User: The target is an HTH domain-containing protein from Halococcus thailandensis: MIPVTEERDDEGQYSSSWSEADFLEALREFDGVAGTRDVAERVGCSRKTAYRWLTDLAEKNEIDQRTAGRELIWLLAEDG

The starting antibody Fv is: VH: QVQLQQSGPDVVRPGVSVKISCKGSGYNIDDASMHWVKQSHAKSLEWIGVIFPRINEIKYNQKFKGKAAITVDKSSSTAYLELARLTSEDSAIYYCASFDHYDDGEYWGQGTSVTVSS VL: DIVLTQSPATLSVTPGDSVSLSCRASQTVGKNLHWYQQKSHESPRLLIKYASERASGIPSRFSGSGSGTDFTLSINSVETEDFGMYFCQQDYQTPATFGAGTKLELK

Here is the predicted structure of the unmutated complex.
Amino acid sequence: MIPVTEERDDEGQYSSSWSEADFLEALREFDGVAGTRDVAERVGCSRKTAYRWLTDLAEKNEIDQRTAGRELIWLLAEDG
Amino acid sequence: QVQLQQSGPDVVRPGVSVKISCKGSGYNIDDASMHWVKQSHAKSLEWIGVIFPRINEIKYNQKFKGKAAITVDKSSSTAYLELARLTSEDSAIYYCASFDHYDDGEYWGQGTSVTVSS
Amino acid sequence: DIVLTQSPATLSVTPGDSVSLSCRASQTVGKNLHWYQQKSHESPRLLIKYASERASGIPSRFSGSGSGTDFTLSINSVETEDFGMYFCQQDYQTPATFGAGTKLELK
């Protein structure tokens, strides 16, 4: 299966044609709470790619960022 | 490469305060969590607390509430640990440690010795 | 607070020996158990995260296993550079806590 769009990210890696919806759906599959690595594995992208998408969503207030231990935790926003 | 550079050693009298700095380079401090750890002896490591600069959240070990204050200056990429009302029990090496969530890496400062003497 | 008990306190070995270091938690920490090395006059160095995942740049002679309350750090064929202190650390529950350490020393 061939990605629809291939563009390089900031590290020179090809990006697949993912969308914000892919990351939000991954969070829903983890009952609204997940770490970056888990989201990356579910979406099928690198951990750095997931981190960038999730951080962007958090800056838009579509998800929240929290921590548990050394892990960064992403949460679906209650009113978002 | 990420580097954490801590301020030099302090020798102080009981009852005063000390402020230790931890300057980071090679990363975006908003991508990190900054931890402080106390080592009184080679075997006695204690977690003091953490600051999450992006969300401006601080968590403390209850043992150090009222003793330690953690702050950050994002413009200089520097975290601070202030220790109040020092006693001989506060004599230790204090480490800062960064967990960089962008590169999934962990980095430690070189440690700052604080000696409280009468 | 979760207490981490490390054993033995000291392990005296000859280079080339294989050893195991134990860490037992007073309650379950799942896989949120990490191992650090600290050589004399140095900062701690992360060896193993999440019980079994080697940190970047850590030689394959280091391995970790366990979950829940019982954890092991194994060093296959100890090298002279491996002597020093080894600490386990949990961050399953606040406050994060460390074990008292195991000293690995030349026999």
């Amino acid at each position: 299966m061939i990605p629809v769009t291939e563009e390089r990210d900031d590290e020179g890696q090809y990006s697949s044609s993912w969308s914000e919806a892919d990351f939000l759906e991954a969070l829903r599959e983890f009952d609204g709470v997940a770490g970056t690595r888990d989201v990356a594995e579910r979406v099928g992208c690198s951990r750095k790619t997931a981190y960038r998408w999730l951080t962007d969503l958090a800056e838009k207030n579509e998800i929240d960022q929290r921590t548990a231990g050394r892990e960064l935790i992403w949460l679906l926003a209650e009113d978002g | 490469q990420v580097q954490l550079q801590q301020s030099g050693p302090d020798v102080v009298r009981p009852g005063v305060s000390v402020k230790i700095s931890c300057k980071g380079s090679g990363y975006n401090i908003d991508d990190a969590s900054m931890h402080w750890v106390k080592q009184s002896h080679a075997k006695s490591l204690e977690w003091i607390g953490v600051i999450f600069p992006r969300i401006n959240e601080i968590k403390y070990n209850q043992k150090f509430k009222g003793k330690a204050a953690i702050t950050v200056d994002k413009s200089s990429s520097t975290a601070y640990l202030e220790l109040a009302r020092l006693t001989s029990e506060d004599s230790a090496i204090y480490y800062c440690a960064s967990f960089d969530h962008y590169d999934d890496g962990e980095y430690w400062g070189q440690g700052t010795s604080v000696t409280v003497s009468s | 607070d979760i207490v981490l008990t490390q054993s033995p306190a000291t392990l005296s070995v000859t280079p080339g020996d294989s050893v195991s270091l134990s860490c037992r938690a007073s309650q379950t920490v799942g896989k949120n158990l990490h191992w650090y090395q600290q050589k004399s006059h140095e900062s701690p160095r992360l060896l193993i995260k999440y019980a079994s995942e080697r940190a970047s740049g850590i030689p394959s002679r280091f391995s970790g296993s366990g979950s829940g309350t019982d954890f092991t750090l194994s060093i296959n064929s100890v090298e002279t550079e491996d002597f020093g202190m080894y600490f386990c650390q949990q961050d399953y529950q606040t406050p994060a806590t460390f074990g008292a350490g195991t000293k690995l020393e030349l026999k």

How does it sit on the target?

Advisor: All structures and binding outcomes here come from computation, not experiment. With each chain numbered sequentially, target Arg70 reaches from a loop to meet both antibody chains. It forms salt bridges with heavy Glu106 and light Asp91, hydrogen-bonds to light His34, Tyr36 and Gln89, and rests against heavy Phe99. On a target helix, Tyr51 is surrounded by heavy Asp31, Arg54, His101 and Tyr102.

User: What happens with heavy Y102E and light D91L together?

Advisor: This variant is expected to be a weaker binder. In CDR-H3, Glu102 still touches target Lys48 and Tyr51 but loses the backbone hydrogen bond to Arg47. In CDR-L3, leucine lies against target Arg70 without the aspartate's salt bridge or hydrogen bond. Either swap could be responsible.

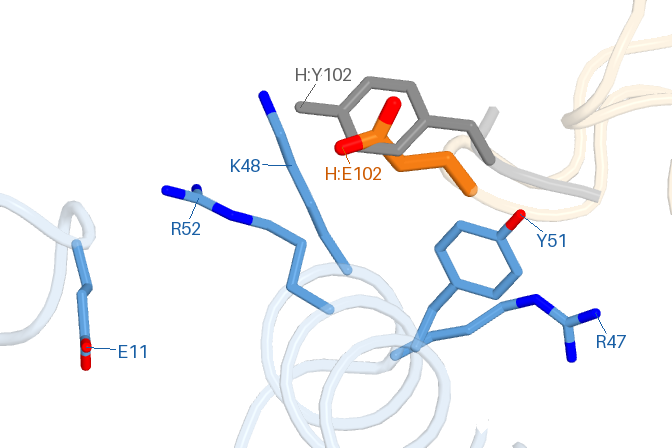
Heavy Y102E, with the old side chain gray, the new one orange, and target Glu11, Arg47, Lys48, Tyr51 and Arg52 blue. In every panel, a dashed line is a polar contact in that particular model; only those that persist from model to model count as bonds in the text.

User: What about heavy D30N in CDR-H1?

Advisor: It is predicted to be tolerated, with no gain, so the parent stays. Aspartate has no steady target contact and asparagine only grazes target Tyr51, so the charge probably matters little.

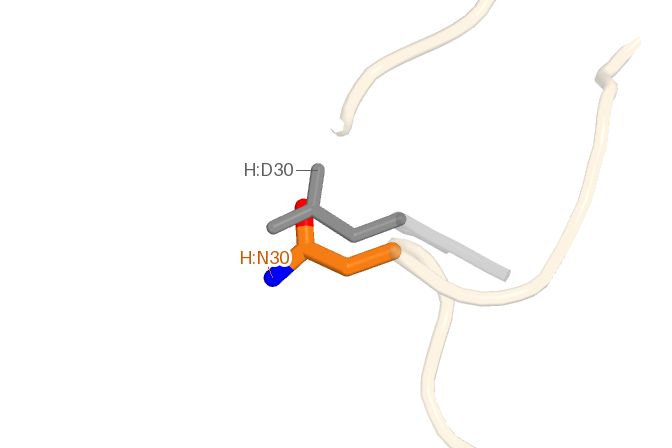
Heavy D30N, with no target residue close enough to draw.

User: And light E53V in CDR-L2?

Advisor: It comes out level in the prediction and is not kept. Valine gives up the salt bridge to target Arg37, which suggests that this pairing is dispensable.

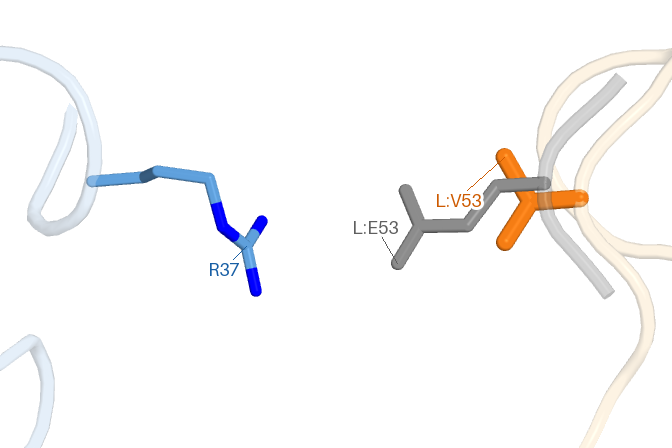
Light E53V with target Arg37.

User: How does heavy D103W in CDR-H3 fare?

Advisor: The swap is computed to be neutral, leaving the parent unchanged. Aspartate skims target Arg47 and Lys48, while tryptophan leans on Lys48, apparently without net benefit.

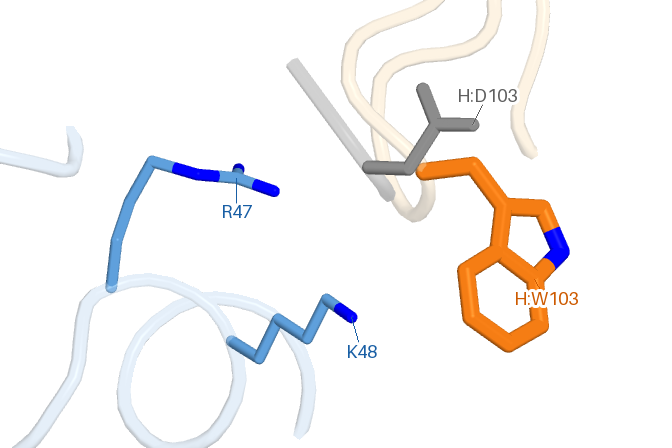
Heavy D103W with target Arg47 and Lys48.

User: What about heavy F99M with H101E, in the same loop?

Advisor: The pair is predicted to weaken binding. In the parent, heavy Phe99 meets target Arg70, while heavy His101 touches target Tyr51 and Leu72 and has a backbone hydrogen bond to Arg47. The variant cannot be placed reliably, so its contacts are unknown.

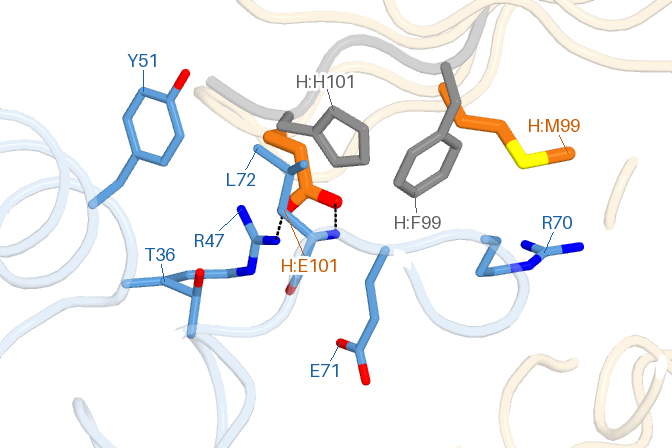
Heavy H101E and F99M with target Thr36, Arg47, Tyr51, Arg70, Glu71 and Leu72.

User: And heavy D104G, also in CDR-H3?

Advisor: It is predicted to be advantageous, and this variant becomes the parent. Glycine surrenders a salt bridge to target Arg37 and only brushes Arg47. Elsewhere, heavy Phe99 and His101 gain contact with target Glu71, and heavy Phe52 with target Arg70, although heavy Tyr102 loses its backbone bond to target Arg47 and light Tyr50 leaves target Arg70. Glycine's small size or flexibility may let the loop settle better.

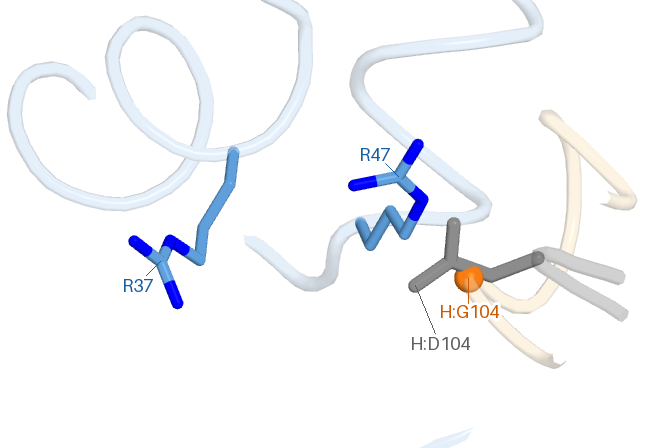
Heavy D104G with target Arg37 and Arg47.

User: What does heavy F99E do?

Advisor: It is predicted to be very damaging. Glutamate forms a salt bridge with target Arg70, but the ring's packing against target Arg70 and Glu71 disappears, as does heavy His101's contact with that glutamate. The arginine already has acidic partners, so an aromatic surface probably serves it better than another charge.

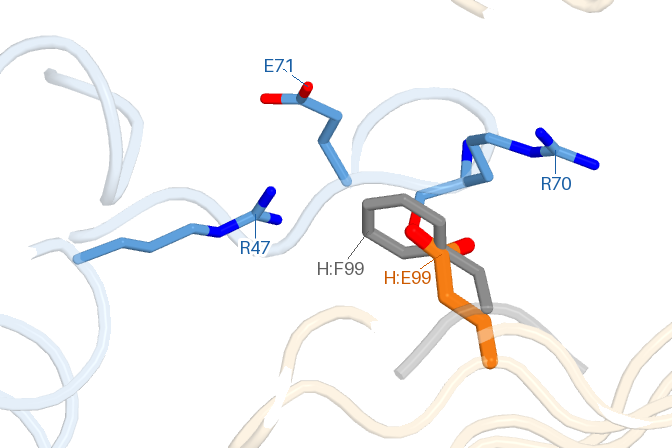
Heavy F99E with target Arg47, Arg70 and Glu71.

User: How about heavy D30N with H101L?

Advisor: This variant comes out ahead in the prediction, and both swaps carry forward. Heavy Asn30 grazes target Tyr51, as the aspartate does. Heavy Leu101 keeps histidine's backbone bond to target Arg47 and its contacts with Tyr51, Glu71 and Leu72. Heavy Phe52 adds packing against target Glu71, and heavy Glu57 against target Thr67. Since D30N alone is neutral in the starting design, leucine is the likelier contributor, perhaps by suiting its hydrophobic neighbors.

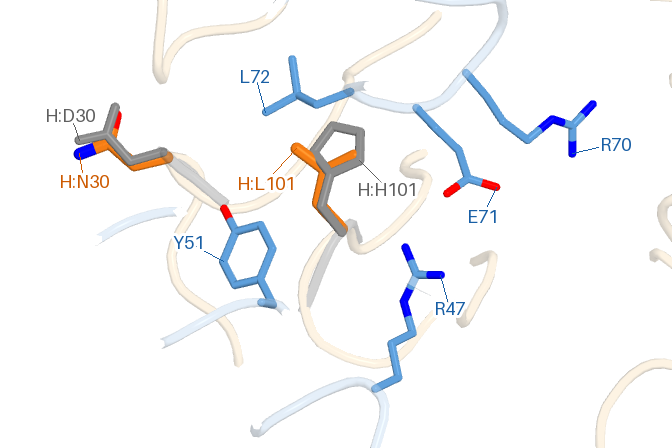
Heavy H101L and D30N with target Arg47, Tyr51, Arg70, Glu71 and Leu72.

User: And heavy D100I in CDR-H3?

Advisor: The variant is expected to be a much weaker binder. Aspartate hardly reaches target Arg47, and isoleucine makes no lasting contact, yet heavy Ser33, His35 and Phe52 all lose contacts with target Arg70. The aspartate may support the shape of the binding site indirectly.

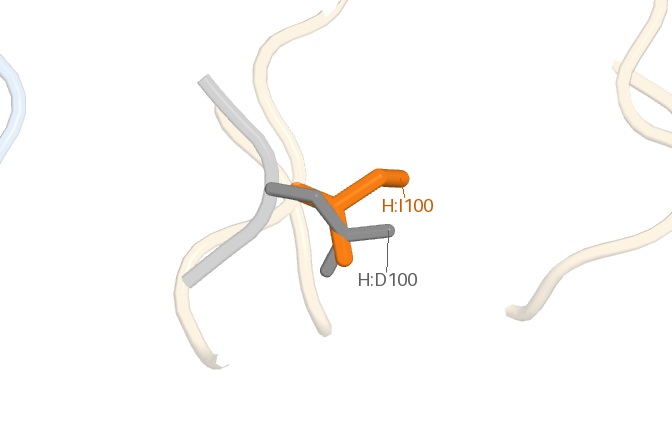
Heavy D100I, with no target residue close enough to draw.

User: What about heavy G104D?

Advisor: Restoring aspartate is computed to be strongly unfavorable. It presses on target Arg47, which glycine only brushes, but sits near target Glu71, where like charges may repel. Heavy Tyr102 also loses a hydrogen bond to target Asp10.

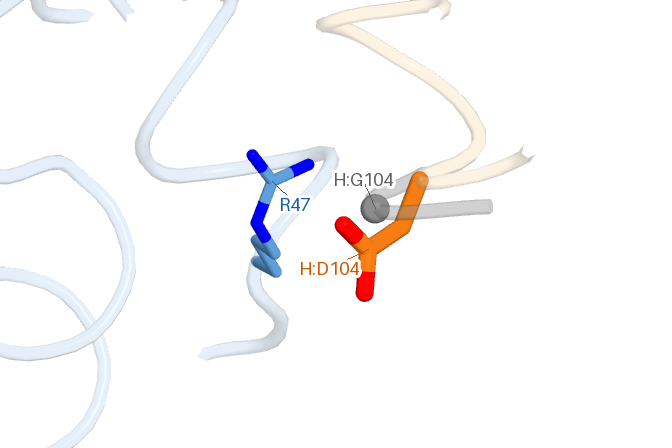
Heavy G104D with target Arg47.

User: How does heavy F99M fare alone?

Advisor: It comes out far behind in the prediction. Methionine still touches target Arg70 but not Glu71, and heavy His35 loses its contact with that arginine. As with glutamate, a flexible chain seems a poor substitute for the flat ring.

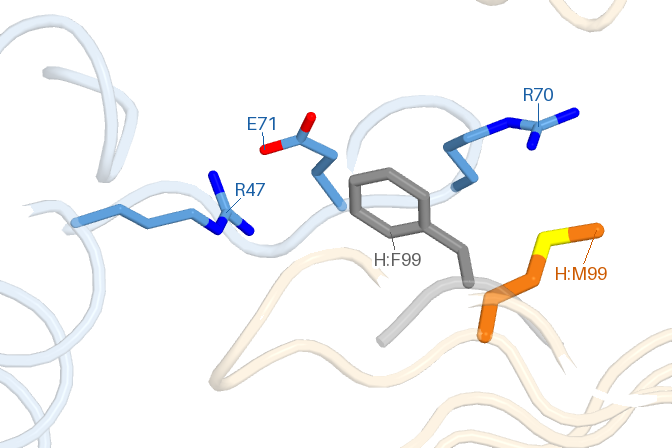
Heavy F99M with target Arg47, Arg70 and Glu71.

User: What about heavy E106D with light D91N?

Advisor: Together they are predicted to weaken binding greatly. Both parent residues, in CDR-H3 and CDR-L3, form salt bridges with target Arg70. Shortening one acid and neutralizing the other could undo that arrangement, but the variant has no trustworthy placement, and neither swap is isolated.

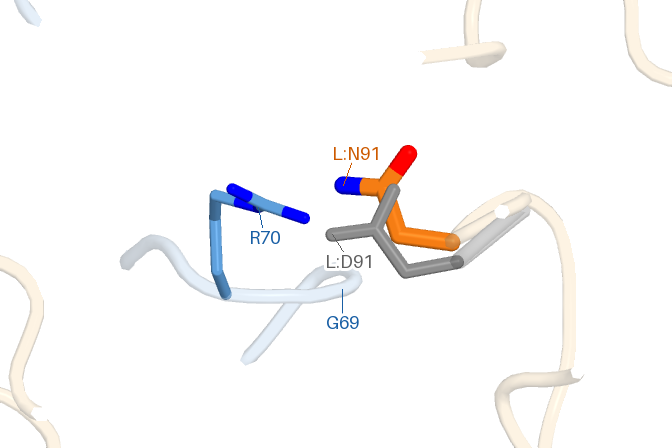
Light D91N, laid onto the parent's pose, with target Gly69 and Arg70.

User: And heavy G104L?

Advisor: This swap is predicted to be highly damaging. Leucine makes fuller contact with target Arg47, and heavy Tyr102 regains its backbone bond there but loses its bond to target Asp10. Heavy Glu57 also lets go of target Thr67. With both aspartate and leucine trailing glycine, charge alone seems insufficient to explain this position; room or backbone freedom probably matters.

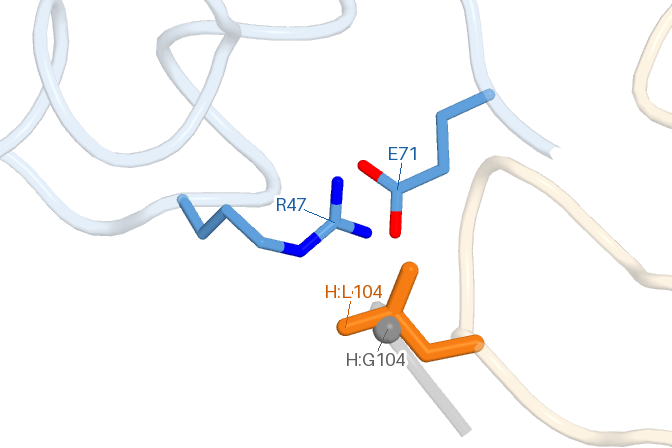
Heavy G104L with target Arg47 and Glu71.

User: What happens with heavy E57H and Y102Q?

Advisor: The combination is computed to be very unfavorable. In CDR-H2, histidine touches target Thr67 without glutamate's hydrogen bond. Heavy Gln102 stays against target Lys48 and Tyr51 and adds a bond between its backbone and that of Lys48, but loses tyrosine's bonds to target Asp10 and Arg52 and its packing against Arg52. Light His34 and Asp91 also lose hydrogen bonds to target Arg70. The two swaps' shares cannot be separated.

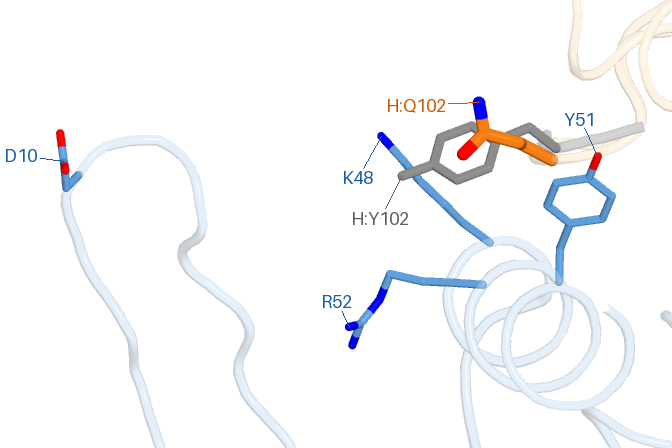
Heavy Y102Q with target Asp10, Lys48, Tyr51 and Arg52.

User: And heavy G105E in CDR-H3?

Advisor: It is predicted to strengthen binding and is kept. Neither residue contacts the target steadily. Light Tyr50 gains packing against target Glu71, while heavy Tyr102 loses its bond to target Asp10, so the contacts do not clearly explain the gain.

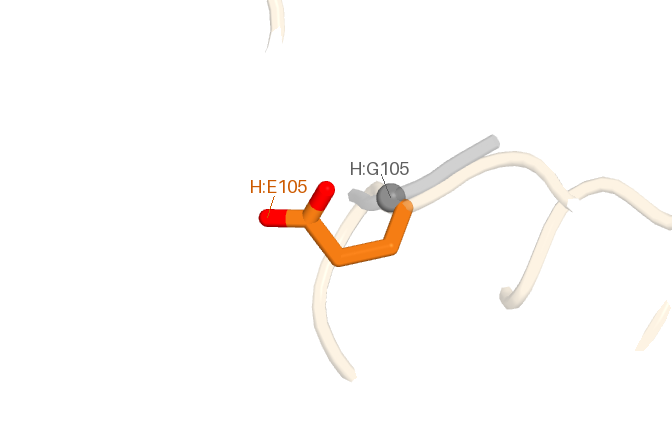
Heavy G105E, with no target residue close enough to draw.

User: Which design is best overall?

Advisor: The one carrying heavy D30N, H101L, D104G and G105E, which has a confidently modelled interface and is expected to be a much stronger binder than the start: VH: QVQLQQSGPDVVRPGVSVKISCKGSGYNINDASMHWVKQSHAKSLEWIGVIFPRINEIKYNQKFKGKAAITVDKSSSTAYLELARLTSEDSAIYYCASFDLYDGEEYWGQGTSVTVSS VL: DIVLTQSPATLSVTPGDSVSLSCRASQTVGKNLHWYQQKSHESPRLLIKYASERASGIPSRFSGSGSGTDFTLSINSVETEDFGMYFCQQDYQTPATFGAGTKLELK

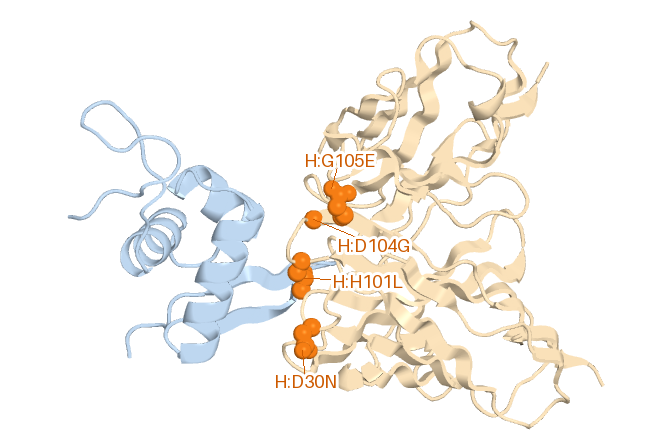
The final complex, with the target pale blue, the binder pale orange, and side chains that differ from the start as orange spheres.

User: What does this target want from a binder?

Advisor: The predictions favor enclosing target Arg70 with acids at heavy 106 and light 91, an aromatic ring at heavy 99, and hydrogen-bonding partners at light 34, 36 and 89. Around target Tyr51, they favor leucine at heavy 101 and tyrosine at heavy 102. The evidence for those two, and for the acids, comes from paired swaps, and the hydrogen-bonding partners are untested.

Within CDR-H3, they also favor Asp100, Gly104 and Glu105, despite little direct contact. Heavy 30, heavy 103 and light 53 appear more permissive. The predictions argue against replacing heavy Phe99's ring, even for a salt bridge, adding a side chain at heavy 104, putting isoleucine at heavy 100, or disturbing the acids around target Arg70.